# Side-chain swaps in a minibinder against an AraC-type domain protein

A phenylalanine on the target offers a binder both an aromatic ring to pack against and a backbone to hydrogen-bond with. The target is an AraC-type arabinose-binding/dimerisation domain-containing protein from Odoribacteraceae, and the binder is a 78-residue minibinder. All structures and binding effects described here come from prediction, not measurement.

Target sequence, possibly a single domain: MREYGENSTMNQNDNVSLNFTMNKHDMGEKVKRETFAYNLTLILLKGEARIEIPGTGSHDLHREELTFIPAETTYQLNITRDCLILEIRFKEISNLFCRLFFKHLTTLCKNVTYRFMPLPSCSAMKDYIEKVTTFMNARDASILTPDYELFVILGVYYPRSTIANFLYPYLLTIKP

Starting binder: MISPDEVPDKMVELFFEIFFSNKDYFSDASKKIIKKAERELIRIRDKFKSKEISESEFLRLFFRIIFRADKKIERLLR

The predicted pose of the binder on its target:
């Protein structure tokens, strides 16, 4: 599988924090992952898979829904049909706009009762996913950063409380 | 549901919301950069509404304005 931005030259120009990888898995695979250093969003593009997270439970992955898994989470994927999964990984977000967006969201966490809930893709998010998957190997100077685009979509098309819940485990780690 | 014509308004409002909620964080020099970015964002929003620029041109300019403001402020914070 290829990773977007392996030794990404995007980091030279604009503080890109997101790392993109694409993984293919064959039917019948059981993929156990121990995620300890980065936060992860899984997006099923094709096929069928089920995710098991100790303490949270087992959930079917639905096409183009975003599933957030915080750092230091063990999970297992049970592949029920040959699949293609996009992973968006990050440790810290360095872009000022994005950091301030998250700082704003942390003020809302007091009013959120956390639920593990995948985020459905609106049309803008589907277009963003297609853009990322289409251009992972090509860099276009007119595309500033995928970080800004993603977080603007979250801030424009989704309610604040929905995004605060979606990212809640990560938001709790951010110092005021 | 957000109509496509409302998206530029919402994007500009998001920028204002984020920076207003953090206004006490910024030095006077940073506030000047933010105010310039705000004026530029209002201008491109108005150009989109008057059909002087397309949606794709608005998006390109929007991210460029934010990126440049971000980098200028980060240099001041060093």
């Amino acid at each position: 599988m290829r990773e977007y931005g392996e030794n990404s030259t995007m980091n030279q120009n604009d503080n890109v924090s997101l790392n993109f990888t694409m993984n293919k898995h064959d039917m019948g695979e059981k993929v156990k992952r121990e995620t300890f250093a980065y936060n992860l969003t899984l997006i099923l593009l094709k096929g069928e898979a089920r995710i098991e997270i100790p303490g949270t439970g087992s959930h079917d992955l639905h096409r183009e829904e975003l599933t957030f898994i915080p750092a230091e989470t063990t999970y297992q994927l049970n592949i029920t049909r040959d699949c293609l999964i996009l992973e968006i990984r990050f440790k810290e977000i360095s872009n000022l706009f994005c950091r301030l967006f998250f700082k704003h969201l942390t003020t809302l966490c007091k009013n959120v009762t956390y639920r593990f809930m995948p985020l459905p893709s609106c049309s803008a998010m589907k277009d963003y996913i297609e853009k990322v998957t289409t251009f992972m190997n090509a860099r276009d100077a007119s595309i500033l950063t995928p970080d800004y685009e993603l977080f603007v979509i979250l801030g424009v098309y989704y309610p604040r409380s929905t995004i605060a819940n979606f990212l809640y485990p990560y938001l709790l780690t951010i110092k005021p | 549901m957000i109509s496509p014509d409302e998206v530029p308004d919402k994007m500009v409002e998001l920028f204002f919301e984020i920076f207003f909620s953090n206004k006490d964080y910024f030095s006077d020099a940073s506030k000047k950069i933010i105010k310039k970015a705000e004026r530029e964002l209002i201008r491109i929003r108005d150009k989109f509404k008057s059909k002087e620029i397309s949606e794709s041109e608005f998006l390109r300019l929007f991210f460029r304005i934010i990126f440049r403001a971000d980098k200028k402020i980060e240099r001041l914070l060093r």

That phenylalanine, Phe97, forms a hydrophobic surface with the target's Leu96, Leu100, Phe101, Tyr148 and Val152, and the binder's first and third helices lie against it. Each variant makes one swap in the baseline, the best binder so far.

1. Tryptophan goes in place of Ile2, a residue in the binder's opening loop that touches the target's Val156 and Tyr157. Under this variant, interaction is predicted to be disfavoured. The tryptophan keeps Tyr157 but trades packing on Val156 for a hydrogen bond to its backbone, apparently a poor exchange. Ile2 stays.

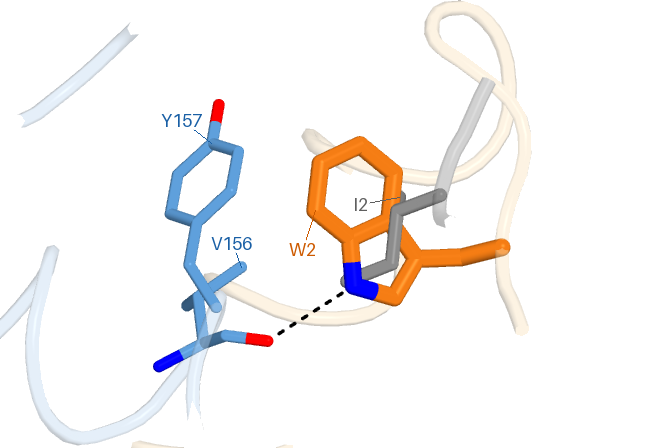
Tryptophan (orange) in place of Ile2 (gray), with target residues Val156 and Tyr157 (blue). The close-ups each come from a single predicted structure, whose polar contacts are dashed; the description keeps to bonds found in a majority of the models.

2. Valine in place of Ile18 alters a first-helix residue that rests against the target's Phe97, Leu100 and Phe101. Carrying it, the binder is expected to attach more firmly, and this becomes the baseline. Valine keeps those partners, while the binder's Asp70 gains packing on Phe97 and its Glu74 on target Leu96. A side chain one carbon smaller may let the helices settle closer.

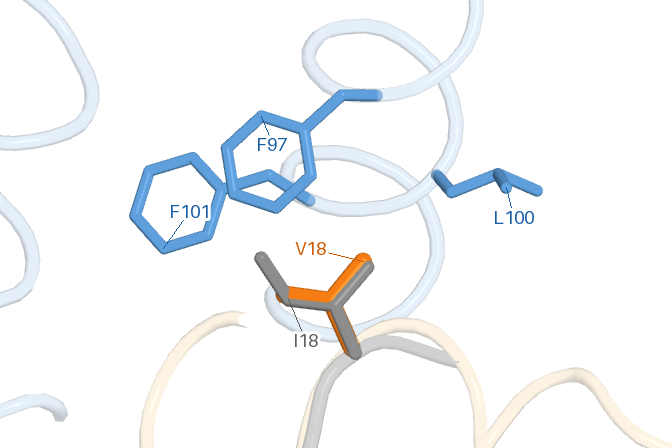
Valine in place of Ile18, with target Phe97, Leu100 and Phe101.

3. Glutamate goes in place of Asp70, a third-helix residue that touches the target's Leu96, Phe97 and Tyr148 and hydrogen-bonds to Tyr148 and the Phe97 backbone. The predicted result is a weaker binder, so aspartate stays. Glutamate keeps the Tyr148 bond but shifts its packing to target Asn95 and Leu96, and its backbone bond to Leu96. Since the charge is unchanged, the extra length is the likely problem.

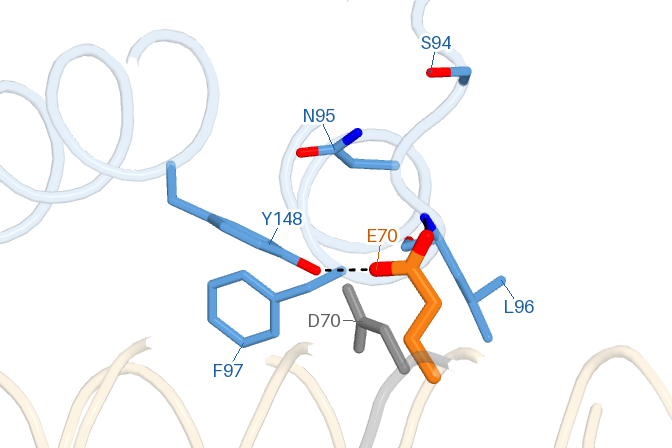
Glutamate in place of Asp70, with target Ser94, Asn95, Leu96, Phe97 and Tyr148.

4. Leucine in place of Ile66 reshapes a third-helix contact with the target's Phe97 and Tyr148. This is computed to be roughly neutral and is not kept. Leucine reaches the same rings, suggesting that where the side chain branches matters little here.

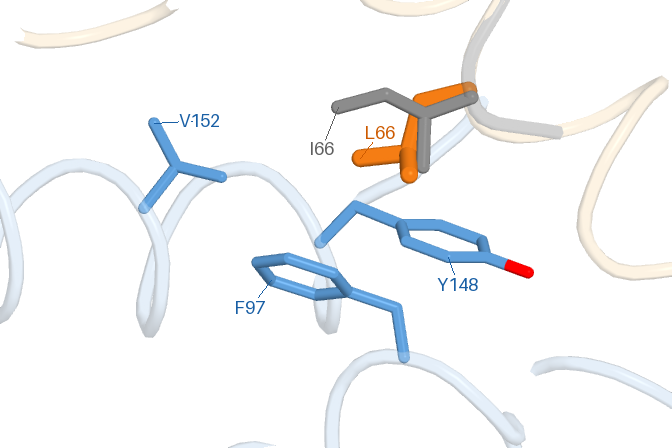
Leucine in place of Ile66, with target Phe97, Tyr148 and Val152.

5. Phenylalanine goes in place of Val7, which meets the target's Tyr157 from the first helix. The modelled interaction is strongly disfavoured, and valine stays. The new ring still touches Tyr157, while the binder's Phe15 loses target Phe97. The added bulk may shift the helix, though the contacts hardly explain so large a drop.

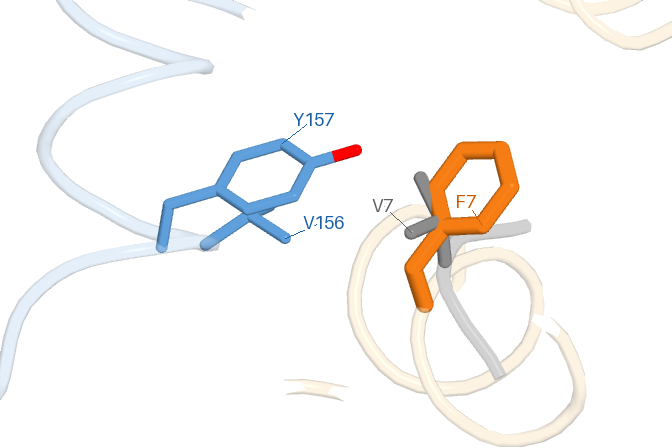
Phenylalanine in place of Val7, with target Val156 and Tyr157.

6. Threonine goes in place of Lys71, a third-helix residue hydrogen-bonded to the target's Asn15. The binder is predicted to attach about as firmly, and the baseline stands. Threonine makes no lasting contact with the target, so the bond to that loop probably contributes little.

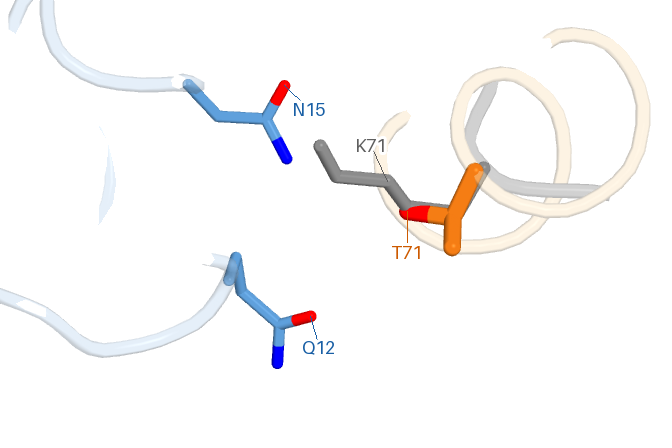
Threonine in place of Lys71, with target Gln12 and Asn15.

7. Phenylalanine goes in place of Glu74, which leans on the target's Leu96 from the third helix and forms a salt bridge with its Arg99. The prediction is a much weaker binder, so glutamate stays. The ring finds no steady partner, and the binder's Phe15, Asp70 and Lys71 also lose contacts. The swap probably exchanges a useful charged residue for an exposed hydrophobic one.

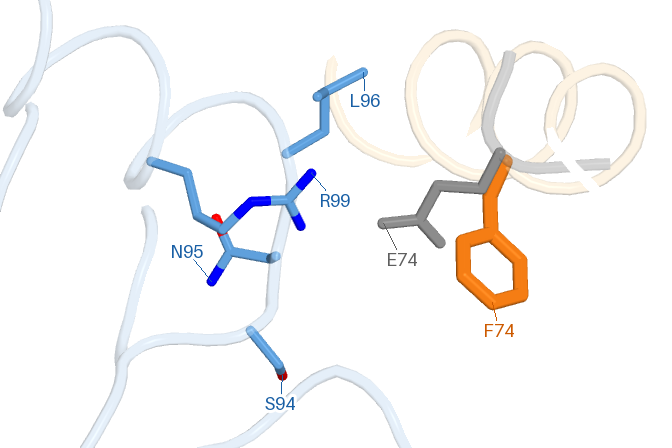
Phenylalanine in place of Glu74, with target Ser94, Asn95, Leu96 and Arg99.

8. Leucine goes in place of Asn22, a first-helix residue that touches the target's Leu100 and hydrogen-bonds to its backbone. Binding is computed to be far worse, and the swap is dropped. Leucine contacts target Leu100 and Lys103, but its side chain cannot hydrogen-bond, and some third-helix packing disappears. The amide likely helps position the binder.

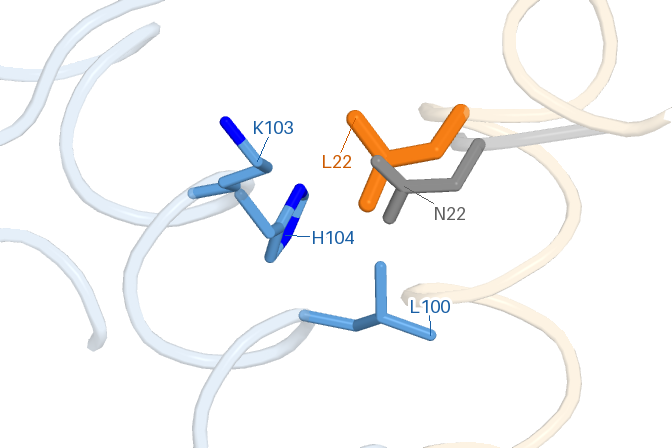
Leucine in place of Asn22, with target Leu100, Lys103 and His104.

9. Asparagine in place of Val18 revisits the position facing the target's Phe97, Leu100 and Phe101. Interaction is predicted to be heavily disfavoured, so valine remains. Asparagine keeps these neighbours and even bonds to the Phe97 backbone, although the binder's Ser21 loses target His104. Stripping water from an amide to bury it among hydrophobic groups probably costs more than the new bond repays.

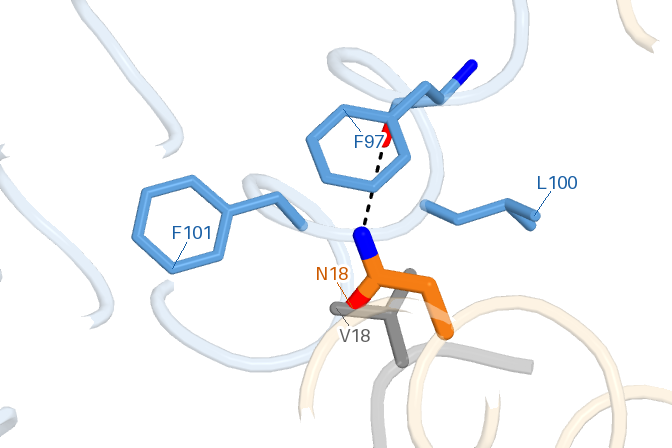
Asparagine in place of Val18, with target Phe97, Leu100 and Phe101.

10. Lysine goes in place of Ile73, which covers the target's Leu96 from the third helix. The binder is expected to attach much less firmly, and isoleucine stays. Lysine still touches Leu96, but the losses elsewhere include the salt bridge from binder Glu74 to target Arg99. A positive charge plausibly suits this hydrophobic spot poorly and may draw Glu74 away.

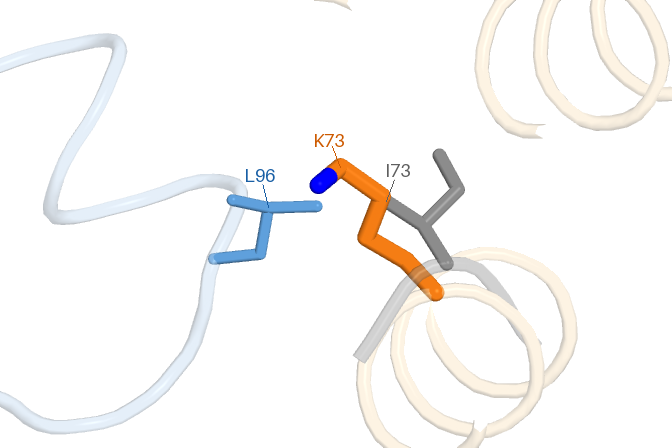
Lysine in place of Ile73, with target Leu96.

11. Leucine goes in place of Phe63, a third-helix residue spanning the target's Thr145, Tyr148, Glu149 and Val152. The modelled binder is comparable to the baseline, which stands. Leucine keeps all but Thr145, while contacts elsewhere come and go. An aromatic ring seems unnecessary here.

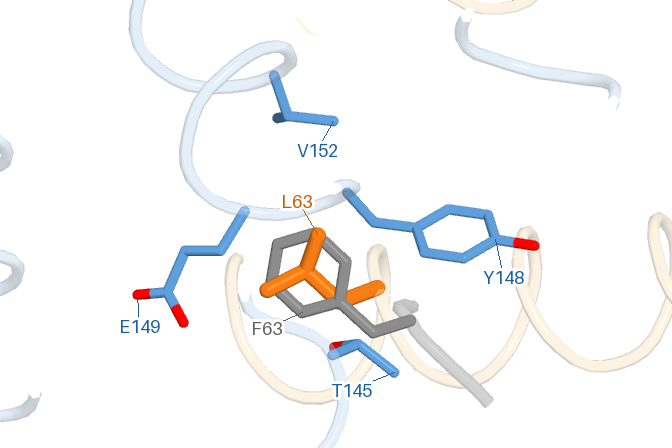
Leucine in place of Phe63, with target Thr145, Tyr148, Glu149 and Val152.

12. Arginine goes in place of Glu17, a first-helix residue that touches and hydrogen-bonds to the target's His104 and forms a salt bridge with its Arg160. This is predicted to be a far worse binder and is set aside. Arginine still touches His104, but loses the hydrogen bond and brings positive charge near Arg160. Turning attraction into repulsion is the likely cause.

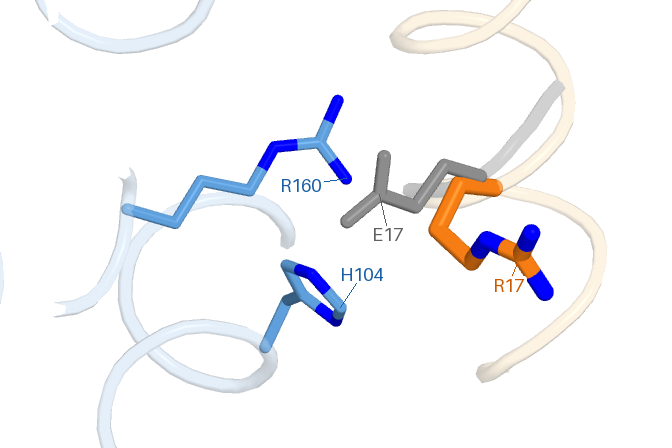
Arginine in place of Glu17, with target His104 and Arg160.

13. Methionine in place of Phe62 changes a third-helix contact with the target's Val152. The computed interaction is essentially unaffected, so phenylalanine stays. Methionine still reaches Val152, and the binder's Met1 gains contacts as its first helix sheds some. A flexible hydrophobic chain appears to serve as well as the ring.

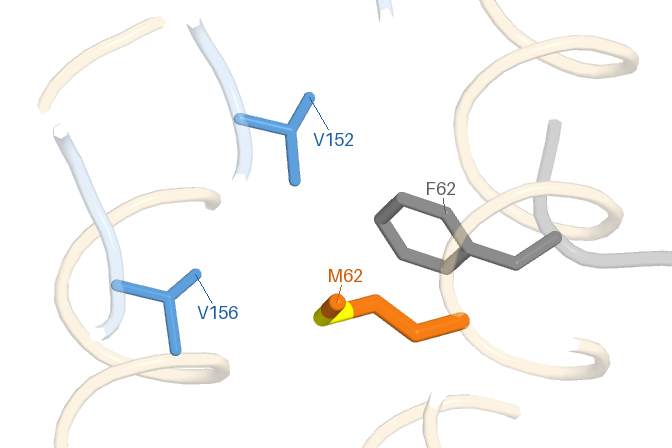
Methionine in place of Phe62, with target Val152 and Val156.

14. Arginine goes in place of Asp70, the hydrogen-bond partner of the target's Tyr148 and Phe97 backbone. The binder is predicted to attach far less firmly, and aspartate stays. No reliable bound arrangement emerges, so the new contacts are unknown. Taken with the glutamate variant, this suggests that the site needs a short acceptor, which the long, positive arginine is not.

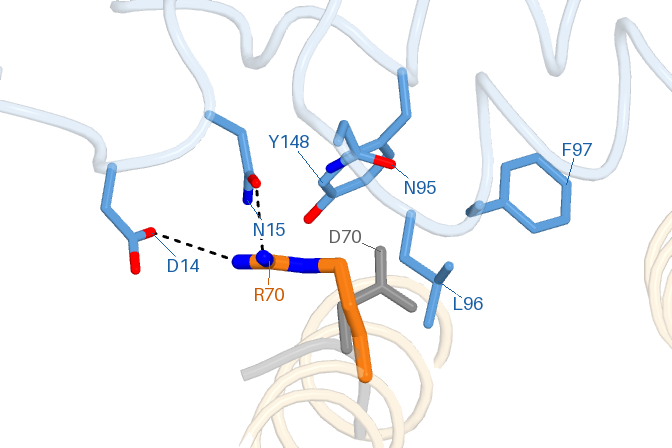
Arginine in place of Asp70, with target residues including Leu96, Phe97 and Tyr148.

15. Tryptophan goes in place of Phe19, which touches the target's Leu100 from the first helix. Predicted binding is comparable, and the swap is not kept. The larger ring also reaches target Leu96 and Phe97, but binder Glu74 loses its salt bridge to target Arg99. The gain and loss may cancel.

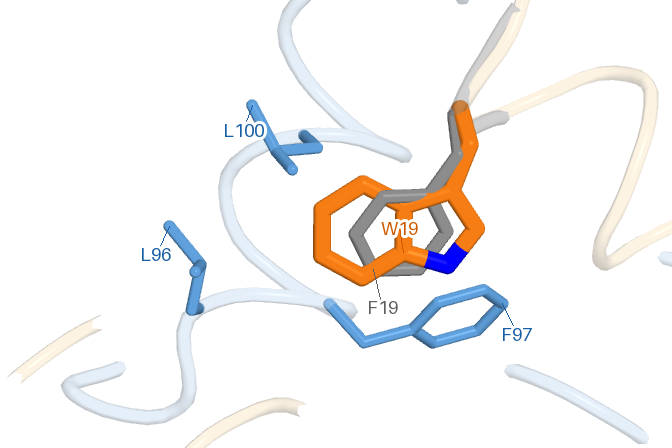
Tryptophan in place of Phe19, with target Leu96, Phe97 and Leu100.

16. Valine goes in place of Phe67, a third-helix residue lying against the target's Asn15 and Tyr148. This is computed to be a better binder and becomes the baseline. Valine keeps Tyr148 and trades Asn15 for target Thr145, while binder Asp70 gains a bond to the target's Leu96 backbone. That bond also appears in neutral and worse variants, so an easier fit beside Tyr148 is the likelier explanation.

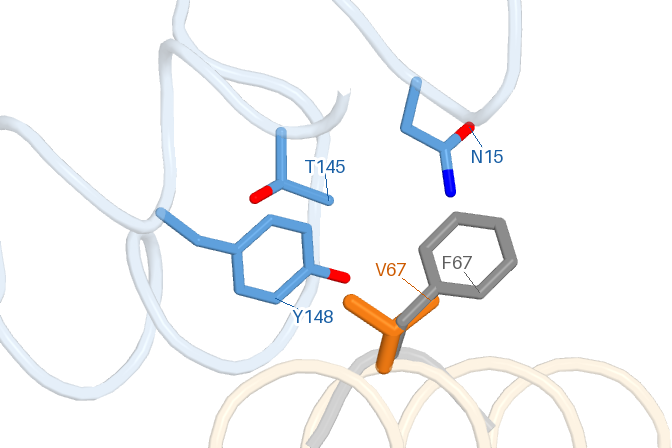
Valine in place of Phe67, with target Asn15, Thr145 and Tyr148.

The best design carries valine in place of both Ile18 and Phe67, and is predicted to bind far better than the starting one.

Final binder: MISPDEVPDKMVELFFEVFFSNKDYFSDASKKIIKKAERELIRIRDKFKSKEISESEFLRLFFRIIVRADKKIERLLR

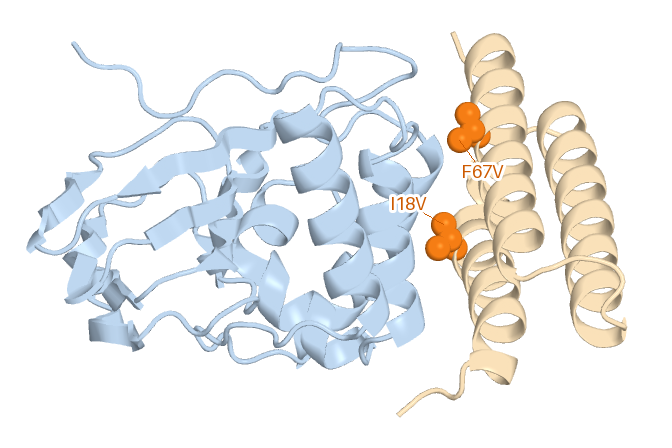
The final complex, with the target pale blue, the binder pale orange, and the binder's Val18 and Val67 as orange spheres.

The predictions favour a compact hydrophobic interface. Binder position 18 suits valine against the target's Phe97, Leu100 and Phe101, as does position 67 beside Tyr148. Position 7 prefers valine to a bulky ring at target Tyr157, and position 73 prefers isoleucine to a charged chain over target Leu96. Positions 19, 62, 63 and 66 accept the other hydrophobic residues tried, without clear gain, and the Lys71 hydrogen bond looks dispensable.

They also favour precisely placed polar groups on the binder: Asp70 for the target's Tyr148 and Phe97 backbone, Asn22 for its Leu100 backbone, and Glu17 and Glu74 opposite its Arg160 and Arg99, respectively. The things to avoid are a longer side chain at 70, positive charge at 17, 70 or 73, a buried amide at 18, and hydrophobic replacements at 22 or 74.